# Reviewing substitutions in a minibinder against Cas2

The target is the CRISPR-associated endoribonuclease Cas2 from Bifidobacterium: MSDEKRSYLVAYDINDDRRRDHVAKILRCYGERLQYSVFFLRIRPAKMLVVQNLIEVEIDGSTDSVVVCFLGKEEQAREGMSFLGRREYSDLTIPTVI

The starting design is a 67-residue minibinder: GKEALREEAKELFRQVIDLLPAATGEASDVADLLLERAYGHYKEGTEESYRQAIGILKEVRDHLRAQ

Structure prediction before any mutation:
């Protein structure tokens, strides 16, 4: 049960170029970029703990801001997300049918 | 000193992240486990715990470089 993937939205506001690039690198390892500073992750909760820990090592807590929003299972995330403009939910990586 | 060790650990975390494959959860399971253990030591914040984190991070880095 804890092995099942969950969906998370992660957004950040980091002014320092080096720290910002490293946070983006972390998030690219585990998810997909939705916006310049917004990522969507479909990972197991244990991996999300790793992501948050890596971000905490990198950021400056006095100046940097990161928000993590839990979206639940795939169905809940799909039903809860609306895209306006050129991006759609179907643009995200879709699990391969076996 | 303690601060120098903290900065070394921090730099090693960055080096490991730069070596991780993008958007693949499977190849990183062992690395994720070791990174979590290293973070635990790093969070403890003592000179000895930083040395432990550094040791783990160097092992992960060398493993990833050999891939």

The site is mostly helical. The target's Ile26, Cys29, Tyr30, Leu49, Val50, Leu54 and Val57 offer a largely nonpolar surface, accompanied by the polar or charged His22, Lys25, Lys47, Asn53, Glu56 and Glu58. The binder meets it mainly with its first and second helices.

All structures and effects on binding described here come from computational prediction, not measurement. Each variant is built on and compared with the template, meaning the best design so far, which is initially the starting design.

## D32Y

Tyrosine replaces the binder's Asp32, a second-helix residue that hydrogen-bonds to target Tyr30, forms a salt bridge with Lys47 and rests against Val50. The variant scores far below the template and is set aside. It cannot be placed reliably on the target, so its contacts are unknown; the ring may be too large for this spot.

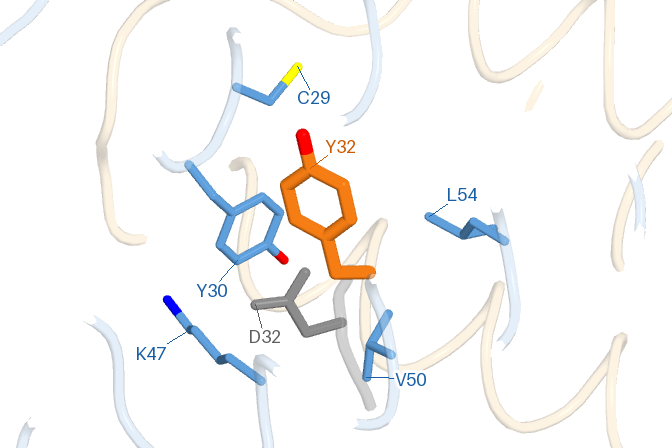
D32Y is shown with the old side chain in gray, the new one in orange, and target residues including Tyr30, Lys47 and Val50 in blue. These views use one predicted model apiece and draw its polar contacts as dashes; some don't hold up in repeat predictions, and the text doesn't count them.

## D32E and E36H

Asp32 lengthens to glutamate, while binder Glu36, which grazes target Leu49, Val50 and Asn53, becomes histidine. A weaker binder is expected, and the template stays. Glu32 keeps the aspartate's partners and His36 hydrogen-bonds to target Asn53, so the contacts offer no clear explanation.

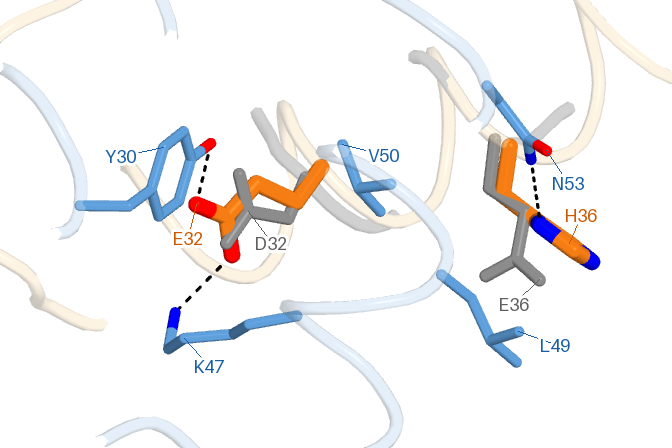
D32E and E36H appear beside target Tyr30, Lys47, Leu49, Val50 and Asn53.

## R14M and D18K

On the binder's first helix, Arg14 hydrogen-bonds to target His22 and pairs with Glu58, despite lying near the target's positive Arg18. Binder Asp18 forms a salt bridge with target Lys25. With methionine and lysine in their places, the variant scores below the template. Met14 settles against target Lys25 and Ile26, and Lys18 brings a like charge close to Lys25. Lost charge complementarity probably outweighs the new packing.

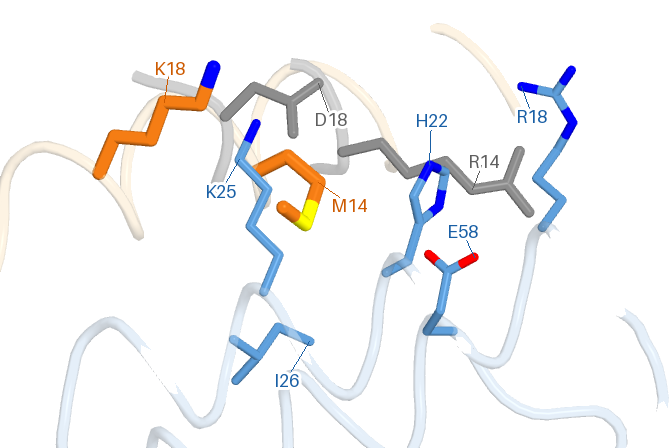
R14M and D18K are drawn with target Arg18, His22, Lys25, Ile26 and Glu58.

## R14L and Y39N

Arg14 becomes leucine, and asparagine replaces the second helix's Tyr39, which lies against target Asn53 and Val57 and hydrogen-bonds to Glu56. This is expected to be a much weaker binder. Leu14 hardly reaches target His22 and Glu58, and Asn39 retains only Asn53. A new hydrogen bond from binder Lys43 to that asparagine apparently cannot offset losses on both helices.

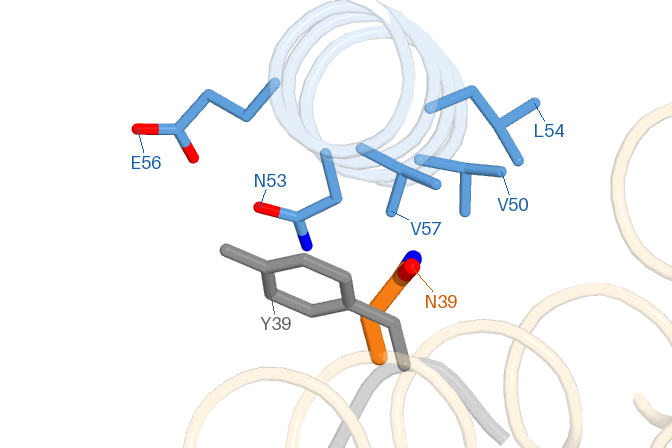
Y39N is shown with target Asn53, Glu56, Val57 and their neighbors.

## A22H and K43P

Binder Ala22, at the end of the first helix, brushes target Arg28 and Cys29, while Lys43 in the second helix has no lasting contact. Changing them to histidine and proline gives a variant that scores below the template. Neither new residue engages the target steadily, although binder Pro21 now meets Cys29. Proline lacks a backbone amide hydrogen and may disturb the second helix.

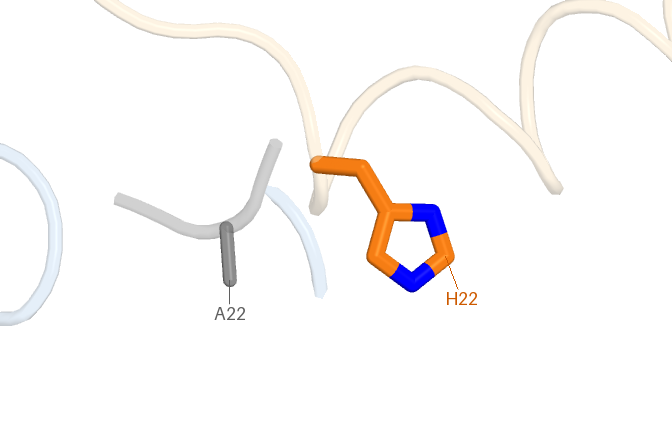
A22H is shown with the old binder laid onto the new pose and no target residue near enough to draw.

## R14Y and G25E

Tyrosine replaces Arg14, the partner of target His22 and Glu58, and glutamate replaces Gly25, a binder loop residue that skims target Lys47. The pair scores below the template. Tyr14 hydrogen-bonds to both His22 and Glu58, Glu25 finds no stable partner, and the binder shifts, with its Pro21 reaching target Cys29. Neutral hydrogen bonds may be a poor exchange for the salt bridge.

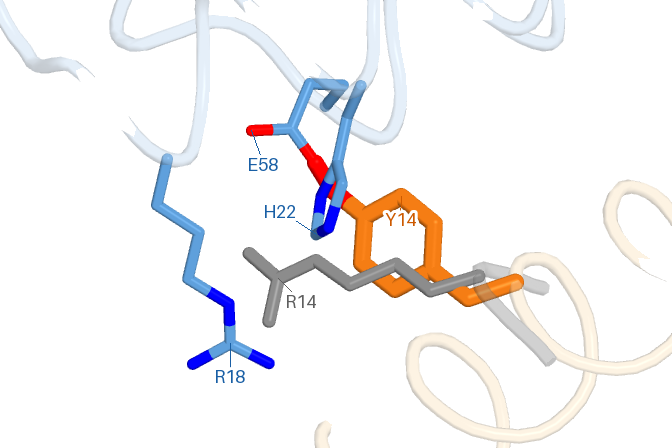
R14Y appears with target Arg18, His22 and Glu58.

## K10I and G25W

Lys10, a first-helix residue resting on target Val57, becomes isoleucine, and the loop's Gly25 becomes tryptophan. Binding is predicted to weaken. Ile10 keeps the Val57 contact and Trp25 leans on target Lys47, so the contacts do not explain the drop. The loop may depend on glycine's flexibility.

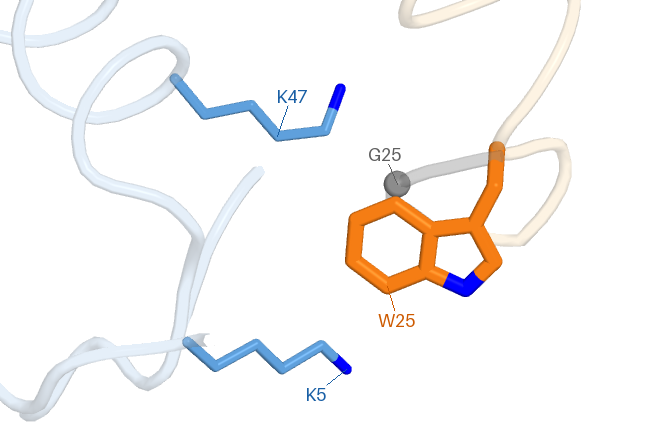
G25W is drawn near target Lys5 and Lys47.

## I17E and D32W

The first helix's Ile17, nestled against target Lys25, Ile26 and Leu54, becomes glutamate, while Asp32 exchanges its carboxylate for tryptophan's ring. The variant scores far below the template. Glu17 hydrogen-bonds to target His22 but remains against Ile26 and Leu54, and Trp32 spreads over target Tyr30, Lys47, Val50 and Val51. The binder moves, and its Asp29 loses a salt bridge to target Arg44. Both a charge on a nonpolar patch and excess bulk at position 32 could contribute.

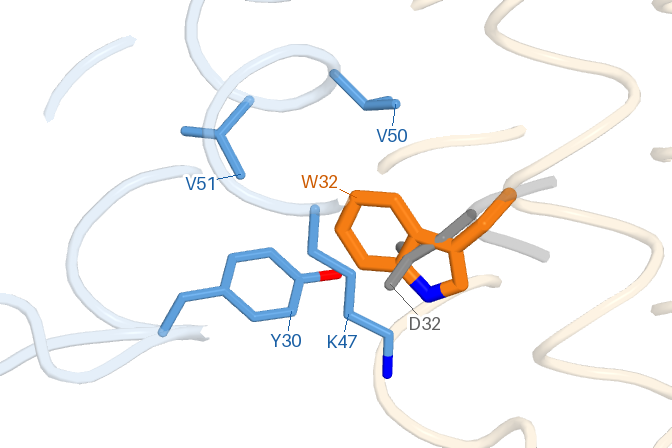
D32W is shown among target Tyr30, Lys47, Val50 and Val51.

## S28A and E36Y

In the second helix, Ser28 becomes alanine and Glu36 becomes tyrosine. The serine only grazes target Lys47, as the glutamate does Leu49, Val50 and Asn53. This variant scores above the template and takes its place. Ala28 meets target Ile98, Tyr36 lies on Leu49, and binder Pro21 reaches Cys29, though binder Asp32 leaves Val50. Turning marginal polar contacts into nonpolar packing probably helps, but neither substitution is tested alone.

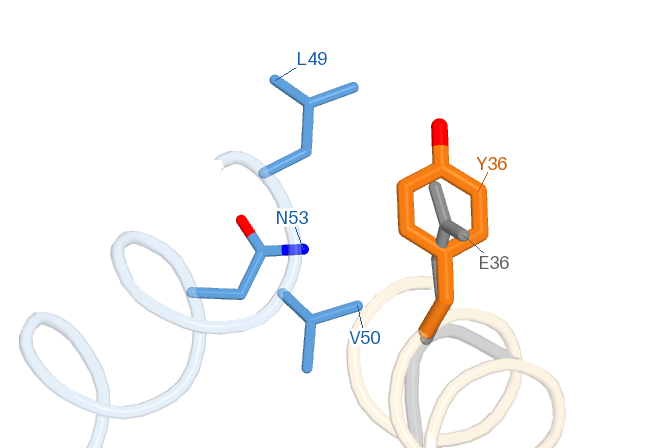
E36Y appears beside target Leu49, Val50 and Asn53.

## A23M and L35V

In the new template, the loop's Ala23 has no persistent contact, and the second helix's Leu35 sits on target Val50 and Leu54. Substituting methionine and valine is expected to give a far weaker binder. Met23 only brushes target Cys29, and Val35 keeps Leu54 alone. Among other rearrangements, binder Phe13 leaves Leu54 and Arg14 loses its hydrogen bond to target His22. Valine, shorter and less suited to helices, may unsettle the nonpolar center.

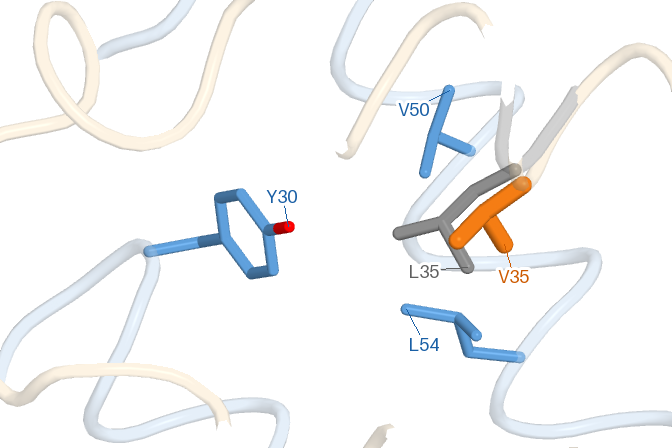
L35V is drawn with target Tyr30, Val50 and Leu54.

## K10F and F13I

Binder Lys10 and Phe13 both touch target Val57 from the first helix, with Phe13 also covering Leu54. They become phenylalanine and isoleucine, and the result scores far below the template. No dependable bound arrangement emerges. Removing the ring at position 13 or crowding position 10 might be responsible.

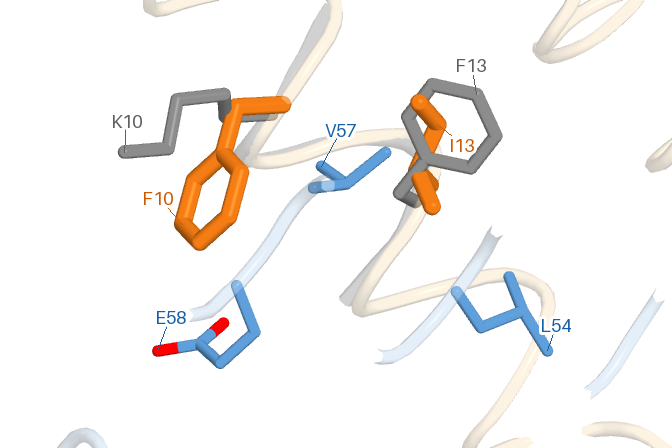
K10F and F13I are laid onto the template's pose beside target Leu54, Val57 and Glu58.

## D29W and Y36F

Tryptophan replaces the second helix's Asp29, which pairs with target Arg44 and Lys47, and phenylalanine replaces Tyr36, which rests on target Leu49. Much weaker binding is predicted. Trp29 finds no regular partner and Phe36 scarcely reaches Leu49 and Asn53. Binder Ile17 and Leu35 lose target Lys25 and Leu54 respectively, and Asp32 loses its hydrogen bond to target Tyr30. Either substitution could be loosening the wider interface.

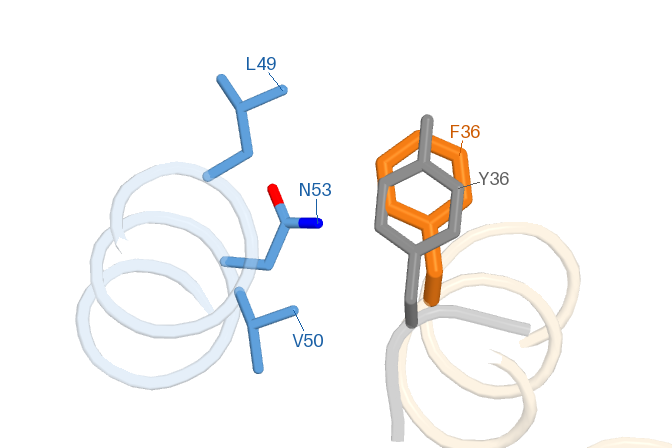
Y36F is shown with target Leu49, Val50 and Asn53.

## R14Y

Tyrosine again replaces Arg14, the binder's link to target His22 and Glu58, this time as the only substitution. The variant scores below the template. Tyr14 preserves the packing and hydrogen bond with His22 but cannot form the Glu58 salt bridge. That charge pair seems worth more than relief from repulsion by target Arg18.

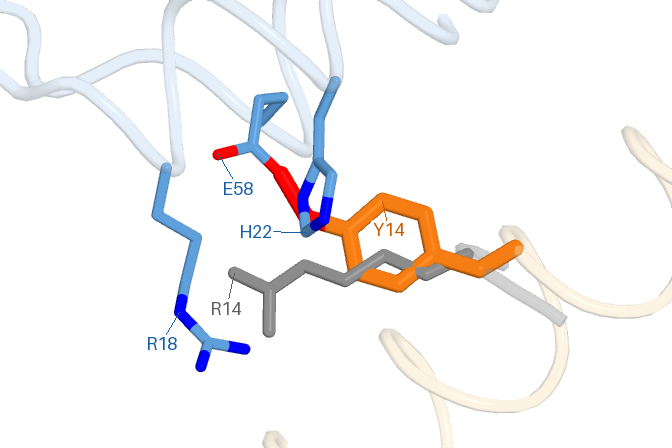
R14Y is drawn beside target Arg18, His22 and Glu58.

## D32N and V60A

Asp32, bonded to target Tyr30 and paired with Lys47, becomes asparagine. Val60, in the binder's third helix and without sustained target contact, becomes alanine. This is expected to be a stronger binder, and both substitutions carry forward. Asn32 keeps the hydrogen bond and also nestles against Tyr30, while binder Arg14 and Tyr36 add packing with target Glu58 and Val50 respectively. The salt bridges from binder positions 29 and 32 to Lys47 disappear. Size and hydrogen bonding may matter more than charge at position 32, although V60A could contribute indirectly.

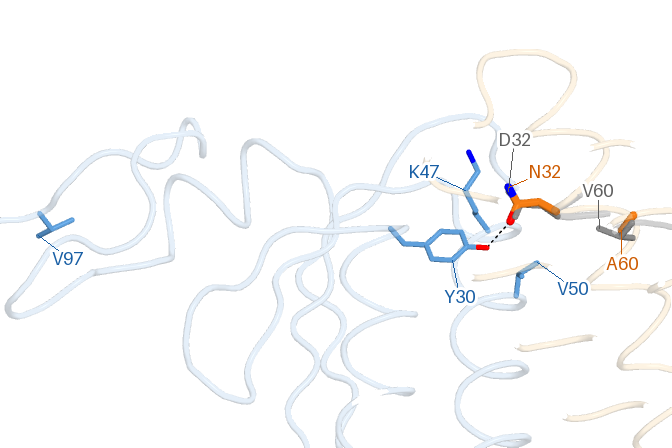
D32N and V60A appear with target Tyr30, Lys47, Val50 and Val97.

## D18N and L20A

On the first helix, Asp18 pairs with target Lys25, and Leu20 now lies against target Tyr30. With asparagine and alanine there, the variant scores far below the template. Asn18 only skims Lys25, and Ala20 touches target Ile98 instead. Binder Ile17, Asn32 and Leu35 lose their packing with target Lys25, Tyr30 and Leu54 respectively. Removing a charge pair and a nonpolar support together probably loosens both helices' fit.

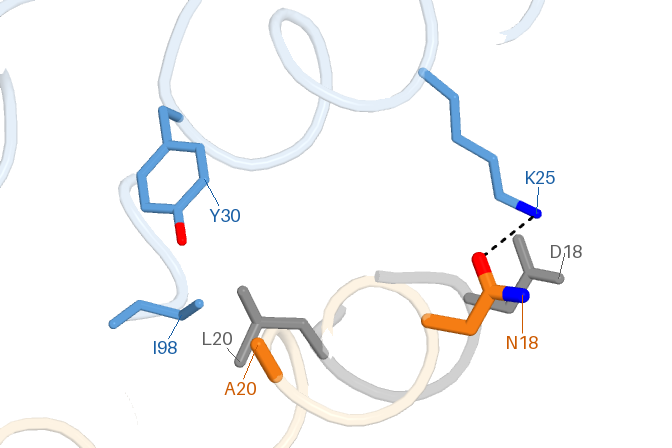
L20A and D18N are shown with target Lys25, Tyr30 and Ile98.

## I17V

Binder Ile17, in contact with target Lys25, Ile26 and Leu54, is shortened by one carbon to valine. The variant scores above the template and replaces it. Val17 keeps the same partners, while binder Tyr36 gives up target Val50. The gain belongs to this substitution, but the contacts do not explain it; the smaller side chain may simply fit more comfortably.

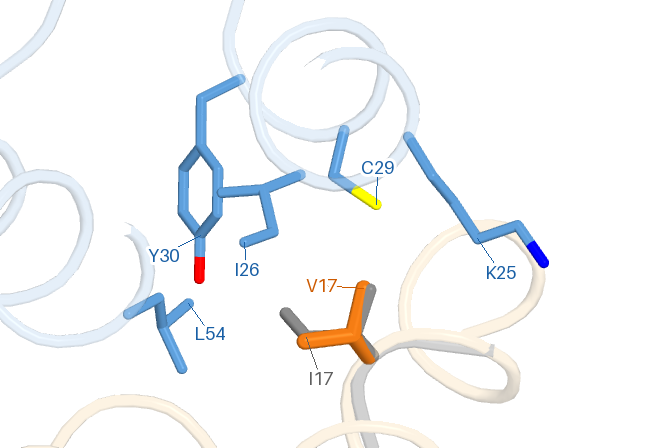
I17V is drawn among target Lys25, Ile26, Cys29, Tyr30 and Leu54.

## A22N and Y39F

Binder Ala22, now without a steady partner, becomes asparagine, and Tyr39, lying along target Asn53, Glu56 and Val57, loses its hydroxyl. The prediction is a weaker binder. Asn22 stays unengaged and Phe39 trades Glu56 for target Leu54. Binder Tyr36 and Lys43 gain contacts, but Phe13, Arg14 and Leu35 each lose some. The hydroxyl may help position the ring toward the polar edge of the site.

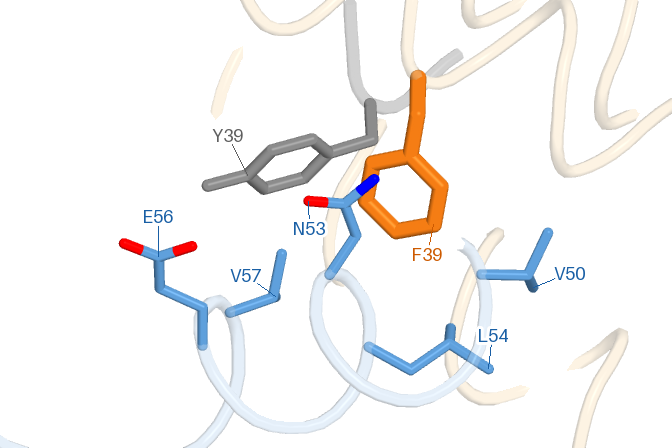
Y39F appears with target Val50, Asn53, Leu54, Glu56 and Val57.

## L35Y and Y42L

In the second helix, tyrosine replaces Leu35, which covers target Val50 and Leu54, and leucine replaces Tyr42, which leans on target Val57. The variant scores far below the template. Its placement is too uncertain for contacts to be read. A ring at position 35 may crowd the interface, and leucine at 42 may fall short of Val57.

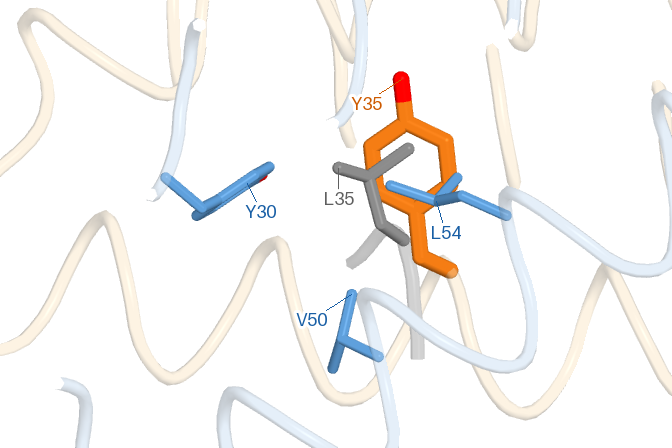
L35Y is shown beside target Tyr30, Val50 and Leu54.

## The design with I17V, S28A, D32N, E36Y and V60A

The best design is the I17V variant, which also carries S28A, E36Y, D32N and V60A. It scores far above the starting design, and its interface is predicted with confidence.

Its sequence is: GKEALREEAKELFRQVVDLLPAATGEAADVANLLLYRAYGHYKEGTEESYRQAIGILKEARDHLRAQ

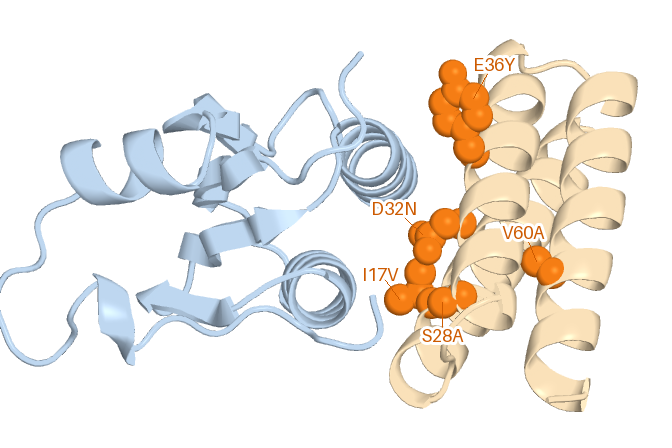
The whole complex is shown with the target in pale blue, the binder in pale orange and the side chains that differ from the start as orange spheres.

## What this target wants from a binder

The predictions favor a closely fitted nonpolar center, with binder Phe13, Val17 and Leu35 gathered around target Leu54. Valine is preferred to isoleucine at position 17. Around this center, binder Leu20 and Pro21 cover target Tyr30 and Cys29, binder Tyr36 lies on Leu49, and binder Lys10, Tyr39 and Tyr42 meet Val57.

Among polar residues, they favor arginine at binder position 14 for target His22 and Glu58, aspartate at 18 for target Lys25, and a compact hydrogen-bonding side chain at 32, not necessarily charged, for target Tyr30.

They disfavor large rings at binder position 32, a charge at 17, resizing Leu35, trimming Phe13 or Leu20, replacing the interface tyrosines or the loop's Gly25, and giving up the charges at 14, 18 or 29. Most of these cautions come from paired substitutions and are tentative. The clearest, from single substitutions, are to avoid tyrosine at positions 14 and 32.